Editing a nanobody against a bacterial ACT domain-containing protein

The target is a bacterial ACT domain-containing protein.

Target sequence: MLCYIDINRIGGFFMRVEQISVLLRNEPGVLSKILGTISNGDINILGLTINETAAFGELRLIVNDTQKTRELLEKIDISHNIVKVIVVKLPDRPGELLKIASLLSDYDINIDYIYTLSSGRKFAFVVIKSWDMPATQEILLEKEIEIVSIEEILSN

Starting nanobody, numbered sequentially along the chain: QVQLQESGGGLVQAGGSLRLSCAASGTLSRFNSMGWYRQAPGKEREFVATITSSDLTAYADSVKGRFTISRDNAKNTVYLQMNSLKPEDTAVYYCAVARKFAVDDAGLYDYWGQGTQVTVSS

Predicted starting complex, target first:
Amino acid sequence: MLCYIDINRIGGFFMRVEQISVLLRNEPGVLSKILGTISNGDINILGLTINETAAFGELRLIVNDTQKTRELLEKIDISHNIVKVIVVKLPDRPGELLKIASLLSDYDINIDYIYTLSSGRKFAFVVIKSWDMPATQEILLEKEIEIVSIEEILSN
Amino acid sequence: QVQLQESGGGLVQAGGSLRLSCAASGTLSRFNSMGWYRQAPGKEREFVATITSSDLTAYADSVKGRFTISRDNAKNTVYLQMNSLKPEDTAVYYCAVARKFAVDDAGLYDYWGQGTQVTVSS
């Protein structure tokens, strides 16, 4: 007799969100060219962050239309890639982000970066990229921290 | 405490190809930037290529279109495919890794290999 396993608790990779990562020269006008191209494509940027050296930056984007954004970036010859990240939904109150950082630190998980997505609501969407994404996902689920899909982000 | 070992250098005729490898003694997934630098006799060490933890790549203008950097985290190895080699590519090539976002900033690289000689004859 075959038994069905509760798929809602086994879910893995479909709980990840696509982030577009762009490596660009740190020159006047490059960022505005990229953002202008995205805006002209009628694409909403849900969140972004930049990390920089003297000559280069890595722009990280979550958008409402990843495939269209990739096509636009290719048309202007901008190198990019897709990174799978975890997005959590947290109450919009003091200390909630610290709780996430402390939790992962307690399990010896190094966070590569964290940033927030735009929200006009009583909650925050927070992007997490760590050195061990499977372990991060398991810990977040074990602690009943809500992990959200791109569809949920777009509907809220 | 990471050791880096380059291999794949040698003598090649102009227009030829070489593939350099850099084997790391530790886990490459801990590093944000993994790159190649080179130093010709009597010259300063210069940036060649970098790959980030997001698999984004950057190249010096002098090698763009001819060189390709890649990595294999399962093998803890970074590669540099060098095509259409020119005599001016002759140098000792060094592998380097950084925990921080370093790219072309040599001062931010934490660990360096011993180098491998590439000689391109005309």
């Amino acid at each position: 007799m075959l038994c069905y396993i509760d798929i809602n608790r086994i879910g893995g990779f479909f709980m990840r969100v696509e982030q577009i990562s762009v490596l660009l020269r740190n020159e006047p006008g490059v960022l505005s060219k990229i953002l202008g191209t995205i805006s002209n494509g009628d694409i909403n940027i849900l969140g972004l962050t930049i990390n920089e050296t003297a000559a280069f930056g890595e722009l990280r984007l979550i958008v409402n239309d990843t495939q269209k954004t990739r096509e636009l970036l290719e048309k202007i010859d901008i190198s990019h890639n897709i990174v799978k990240v975890i997005v959590v939904k947290l109450p919009d109150r003091p200390g909630e982000l610290l709780k996430i950082a402390s939790l992962l630190s307690d399990y010896d998980i190094n966070i590569d970066y964290i940033y927030t997505l735009s929200s006009g609501r009583k909650f925050a969407f927070v992007v997490i990229k760590s050195w061990d994404m499977p372990a991060t996902q398991e810990i977040l689920l074990e602690k009943e921290i809500e992990i959200v899909s791109i569809e949920e982000i777009l509907s809220n | 405490q990471v050791q880096l070992q380059e291999s794949g250098g040698g003598l090649v005729q102009a227009g030829g190809s070489l593939r350099l490898s850099c084997a790391a003694s530790g886990t490459l997934s801990r590093f944000n930037s993994m790159g190649w630098y080179r130093q010709a006799p009597g010259k300063e060490r210069e940036f060649v290529a970098t790959i980030t933890s997001s698999d984004l790549t950057a190249y010096a203008d002098s090698v763009k279109g001819r060189f390709t950097i890649s990595r294999d985290n399962a093998k803890n190895t970074v590669y540099l495919q060098m095509n259409s080699l020119k005599p001016e590519d002759t140098a000792v090539y060094y592998c380097a890794v950084a925990r921080k976002f370093a790219v072309d900033d040599a001062g931010l690289y934490d660990y360096w290999g011993q180098g491998t000689q590439v000689t391109v004859s005309s």

Every structure here, and every verdict on whether an edit strengthens, weakens or preserves binding, is computed rather than measured.

Step 1. Does L56→M/Y59→A, in CDR2, make a better binder than the starting nanobody?

Prediction: No, they are on par, and the starting design remains the current lead. Binder L56 lies against target S21, V22, L23, E58, H80 and N81. Methionine keeps L23, H80 and N81 and adds S79, while binder A59 forms a backbone hydrogen bond with target R25. The gains and losses may cancel.

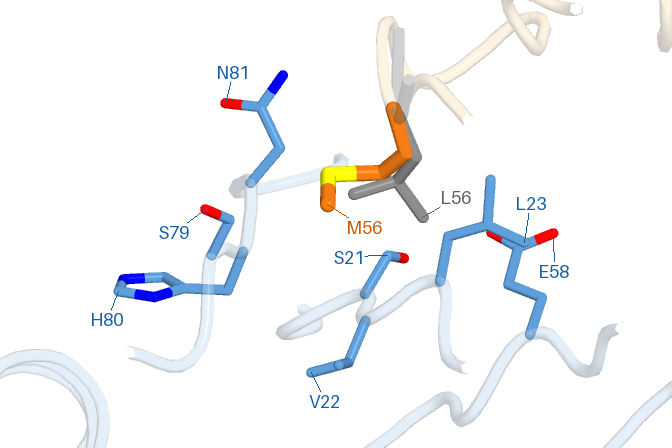
L56→M beside target L23, S79, H80 and N81, with the old side chain gray, the new one orange and target residues blue. These views use one predicted model apiece and draw its polar contacts as dashes; only those that persist from model to model count as bonds in the text.

Step 2. Is D55→G/L56→I/T57→E, in CDR2, positive, negative or null for affinity?

Prediction: Positive, most likely, and this becomes the current lead. Binder I56 fills much the same patch as leucine, trading target N81 for S79. Binder E57 gains a backbone hydrogen bond to S79, and position 55 still only grazes N81.

Elsewhere, a salt bridge from binder K64 to target D77 appears, and the one from binder D61 to target R25 disappears. Binder K100 and V103 settle against target T53 and L23 respectively, while binder A58 and F101 lose their respective packing on target F56 and L23. No single edit can be credited for this rearrangement.

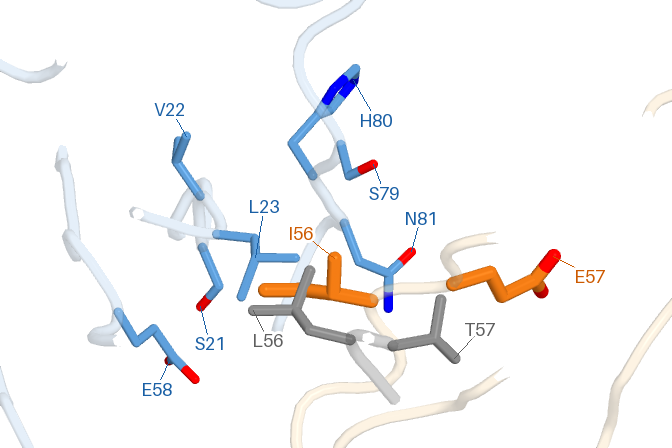
L56→I/T57→E with target S21, L23, S79 and H80.

Step 3. How would you describe the impact of A58→S, in CDR2, on binding?

Prediction: Probably positive, and the edit is carried forward. Both alanine and serine only brush target L23 and S79. Binder L108 now packs against target F56, but the recently gained hydrogen bond to target S79 and salt bridge to target D77 are lost. These contacts do not clearly explain the gain.

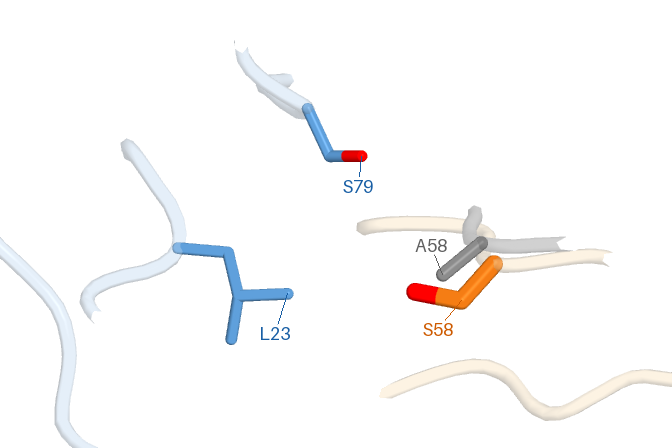
A58→S near target L23 and S79.

Step 4. Does L28→V/A102→M/V103→P, spanning CDR1 and CDR3, improve on the current lead?

Prediction: No, it is a far poorer binder, with no reliable placement on the target. In the lead, binder L28 and A102 make only glancing contact, whereas V103 rests on target L23 and F56. Proline could distort the loop and methionine could crowd it, but their effects cannot be separated.

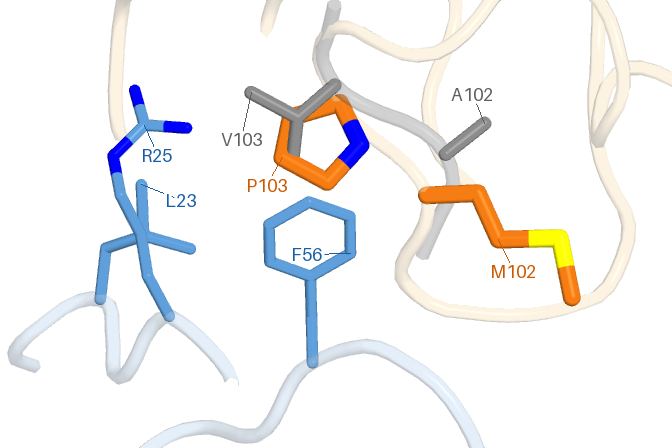
A102→M/V103→P with target L23, R25 and F56.

Step 5. How would you rate A102→G/V103→T, in CDR3, for affinity?

Prediction: Strongly negative, most likely. No convincing bound arrangement emerges. Threonine has roughly valine's shape but would bring a hydroxyl to the hydrophobic target residues L23 and F56, and glycine may loosen the loop. Either could contribute.

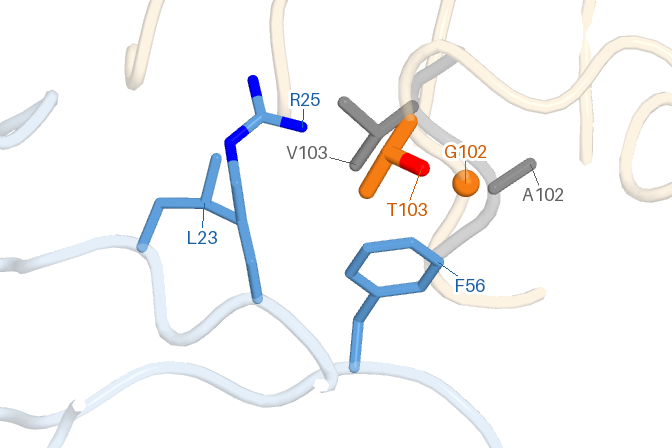
A102→G/V103→T with target L23, R25 and F56.

Step 6. What does L108→V, in CDR3, do to binding?

Prediction: It most likely weakens it greatly. Binder L108 leans on target F56, while valine makes no lasting contact with the target. Binder I56 also loses its packing against target E58. Since valine is hydrophobic too, this lone edit suggests that leucine's extra reach matters.

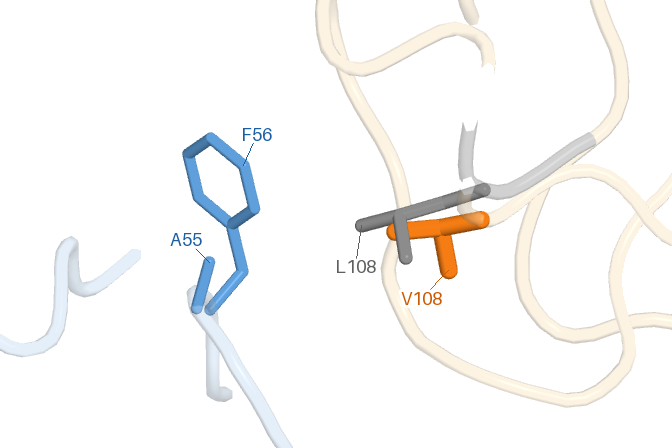
L108→V beside target A55 and F56.

Step 7. Is the version with D105→E, in CDR3, a better binder than the current lead?

Prediction: No, they are about equal, so D105 stays. Both acidic side chains lie against target F56, and the position appears to have room for the extra methylene without profiting from it.

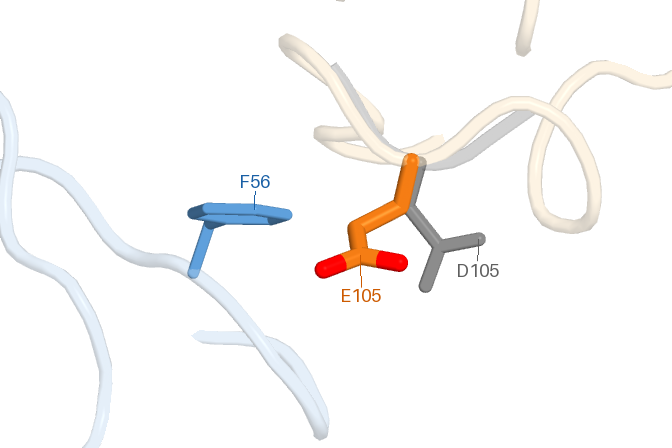
D105→E beside target F56.

Step 8. Is A102→S, in CDR3, positive, negative or null for affinity?

Prediction: Negative, most likely, so alanine is kept. Either residue only skims target F56, leaving the loss unexplained by contacts. A hydroxyl may be less welcome beside that ring, or may alter the loop's preferred shape.

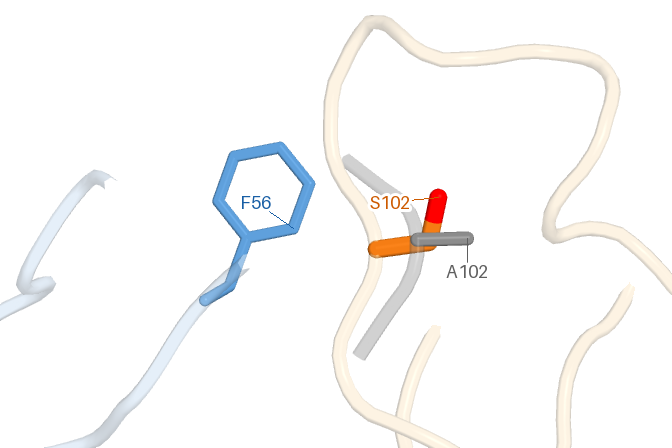
A102→S near target F56.

Step 9. How does S54→R/G55→V/L108→V, across CDR2 and CDR3, affect binding?

Prediction: Very negatively, most likely, and the binder's position becomes uncertain. In the lead, binder S54 hydrogen bonds to target E58 and makes a backbone hydrogen bond with target N81, an arrangement that bulky arginine may not fit. However, L108→V was very costly alone, so the CDR2 edits need not be responsible.

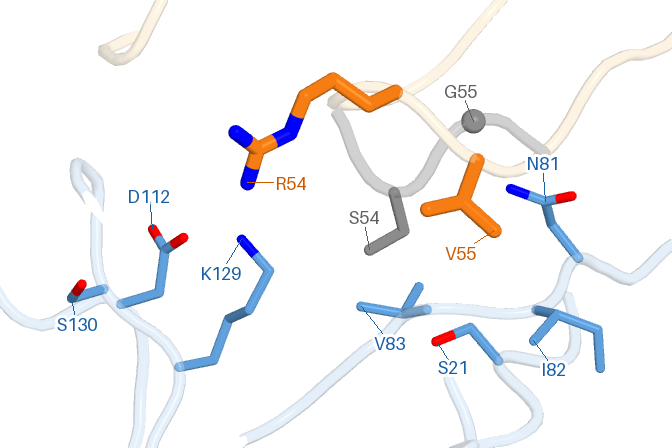
S54→R/G55→V laid onto the earlier design's pose, near target S21, N81, V83 and K129.

Step 10. Does K100→E/F101→L, in CDR3, give a better binder than the current lead?

Prediction: Yes, it is the better binder and becomes the current lead. Binder K100 rests against target T53, which glutamate hardly reaches. Binder L101 keeps phenylalanine's contacts with target F56 and G57 but gives up N51 and E58. Reduced contact does not explain an improvement. The charge reversal or an easier fit for leucine might, but neither edit is tested alone.

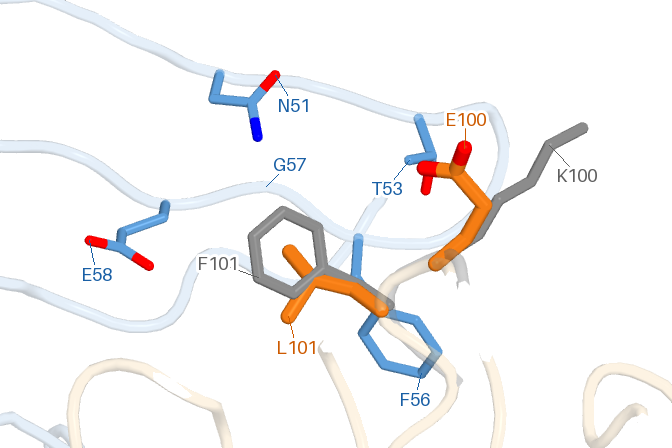
K100→E/F101→L with target N51, T53, F56, G57 and E58.

Step 11. How would you rate I56→Q/V103→L, in CDR2 and CDR3, for affinity?

Prediction: Probably strongly negative. The variant finds no dependable docking position. Glutamine puts a polar amide where binder I56 covers the patch around target V22 and L23, and leucine enlarges the side chain facing target L23 and F56. Either could upset hydrophobic packing.

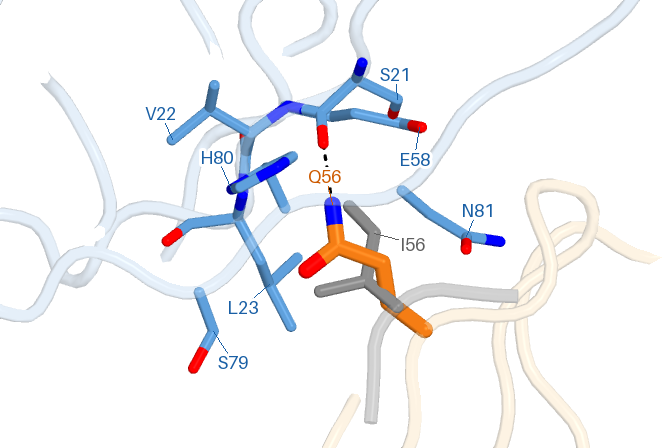
I56→Q with target S21, V22, L23 and H80.

Step 12. What is the impact of G55→Q/V103→M, in CDR2 and CDR3, on binding?

Prediction: A large loss, most likely. Binder Q55 grazes target N81 as glycine does, and binder M103 still meets target L23 and F56, so the contacts offer no explanation. Glycine's backbone freedom or valine's compact shape may be what is missing.

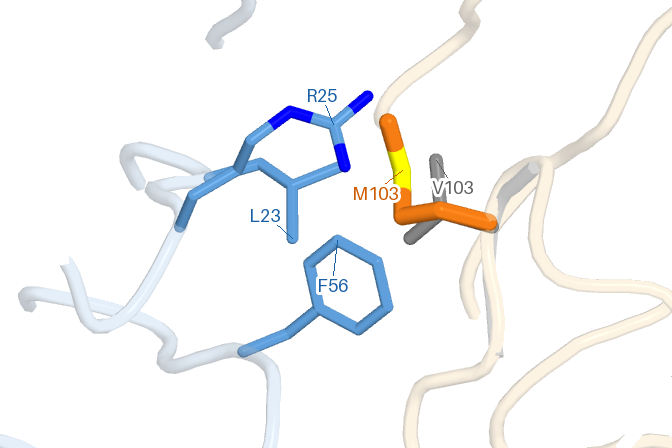
V103→M with target L23, R25 and F56.

Step 13. Is S54→K/I56→Y/D104→S, in CDR2 and CDR3, an improvement on the current lead?

Prediction: No, it is a much poorer binder, and no trustworthy complex forms. Serine cannot maintain the salt bridge from binder D104 to target R25. Meanwhile, lysine replaces the small hydrogen bonding partner of target E58, and tyrosine brings a large ring to isoleucine's patch. The blame cannot be divided among them.

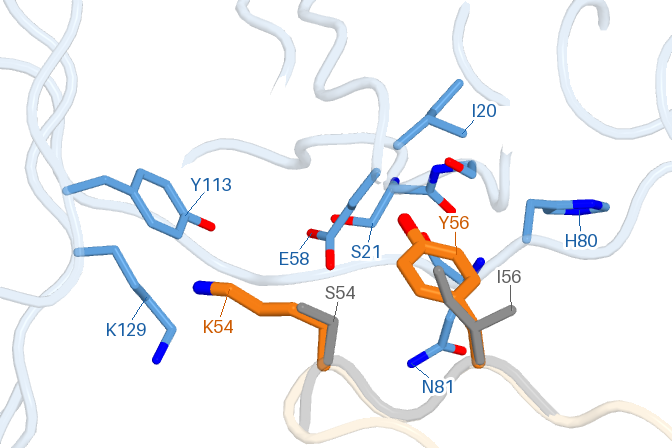
S54→K/I56→Y laid onto the earlier design's pose, near target S21, E58, H80 and N81.

Step 14. Is R30→K/V103→L, in CDR1 and CDR3, positive, negative or null for affinity?

Prediction: Strongly negative, most likely. Binder R30 lies against target W131, which lysine scarcely touches, perhaps because it lacks arginine's flat guanidinium group. Binder L103 retains target L23 and F56, and binder L101 gains L23. The weakened tryptophan contact could be the cause, although every variant replacing V103 has fared badly.

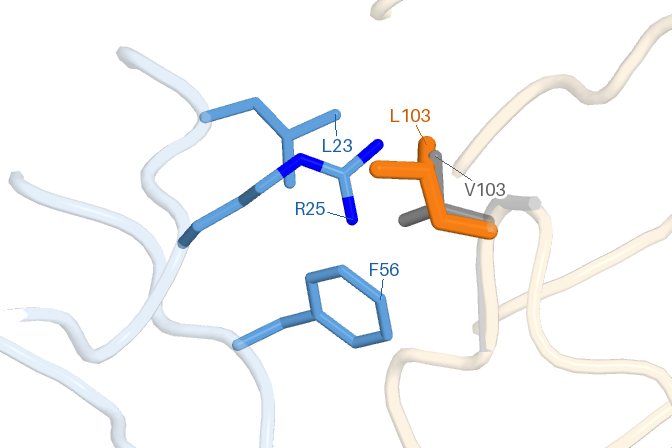
V103→L with target L23, R25 and F56.

Step 15. How would you describe the effect of S54→E/I56→F, in CDR2, on binding?

Prediction: Very negative, in all likelihood. Binder E54 keeps the backbone hydrogen bond to target N81, hydrogen bonds to S21 and Y113, packs against E58, V83 and Y113, and forms a salt bridge with R60. Binder G55 and L101 gain contacts too. Yet E54 places a negative charge beside target E58, where serine offered a hydrogen bond, and the new phenylalanine loses target E58 and S79 while gaining N81. Repulsion, ring bulk or both may outweigh the added contacts.

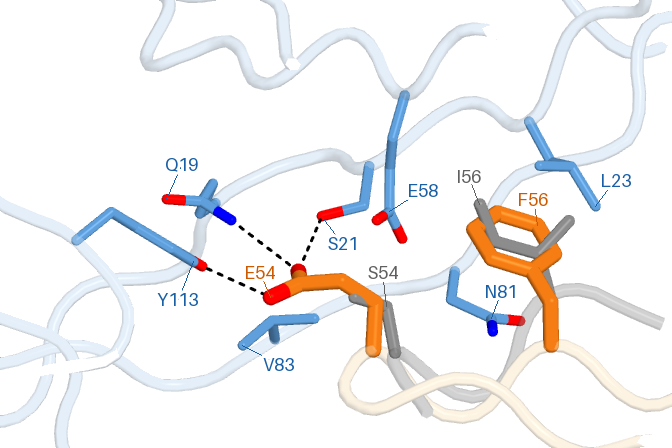
S54→E/I56→F with target S21, E58, N81, V83 and Y113.

Step 16. Does L101→Q, in CDR3, make a better binder than the current lead?

Prediction: No, it makes a far poorer one that cannot be placed with confidence. Binder L101 sits against target F56 and G57, as phenylalanine did before it. Glutamine is close to leucine in size but polar, suggesting that this spot needs a hydrophobic side chain.

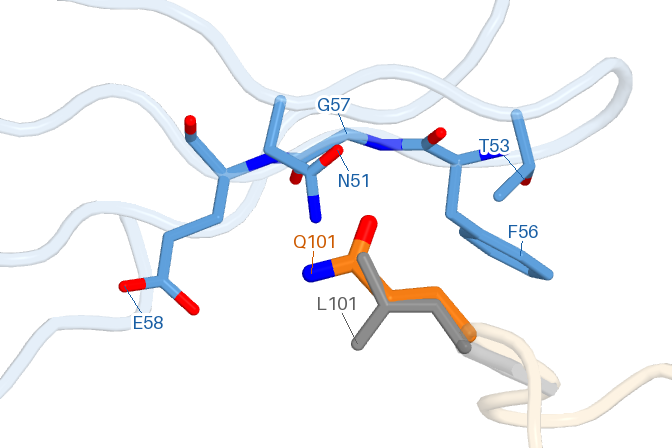
L101→Q laid onto the earlier design's pose, near target T53, F56 and G57.

Step 17. How would you rate S54→R/I56→L, in CDR2, for affinity?

Prediction: Strongly negative, most likely, with no well-defined binding mode. Leucine occupied binder position 56 in the starting complex, so suspicion falls on arginine, which may be too large to preserve serine's bonds to target E58 and N81. The surrounding sequence has since changed, however, so leucine is not cleared.

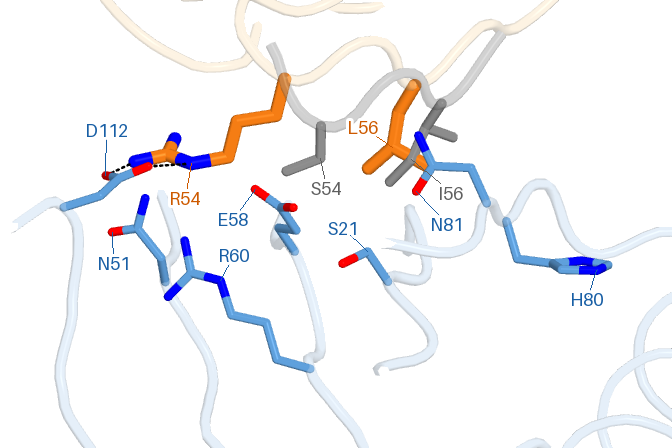
S54→R/I56→L with target S21, E58, R60, H80 and N81.

The best design overall is the lead from step 10. It carries D55→G/L56→I/T57→E/A58→S/K100→E/F101→L and is predicted to bind far better than the start, through a confidently modelled interface.

Final sequence: QVQLQESGGGLVQAGGSLRLSCAASGTLSRFNSMGWYRQAPGKEREFVATITSSGIESYADSVKGRFTISRDNAKNTVYLQMNSLKPEDTAVYYCAVARELAVDDAGLYDYWGQGTQVTVSS

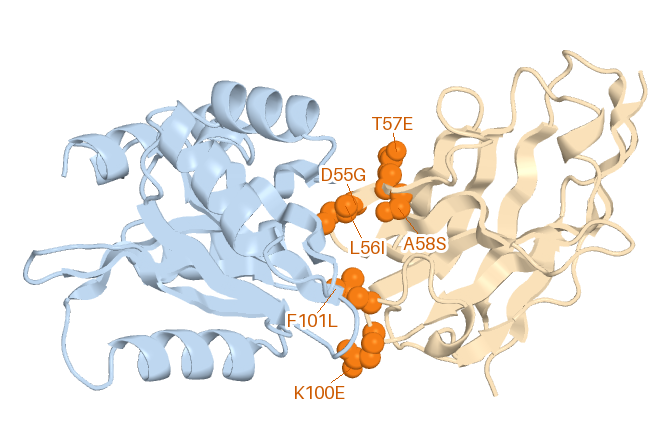
The whole final complex, with the target pale blue, the binder pale orange and side chains that differ from the start as orange spheres.

Against this target, the predictions favor a CDR3 that gathers around target F56, using a hydrophobic residue at binder position 101, compact valine at 103 and leucine's reach at 108. Binder D104 pairs with target R25, position 105 accepts either acidic residue, and alanine is preferred to serine at 102. In CDR2 they favor a small hydrogen bonding serine at 54, facing target E58 and N81, an aliphatic residue such as isoleucine at 56, over the patch around target L23 and H80, and serine at 58. In CDR1, R30 supplies the contact with target W131.

The clearest things to avoid in the binder are shortening L108 and making position 101 polar. Large or charged residues at 54, polar or aromatic residues at 56, and replacements for V103 also accompany large predicted losses, though each was seen only alongside other edits.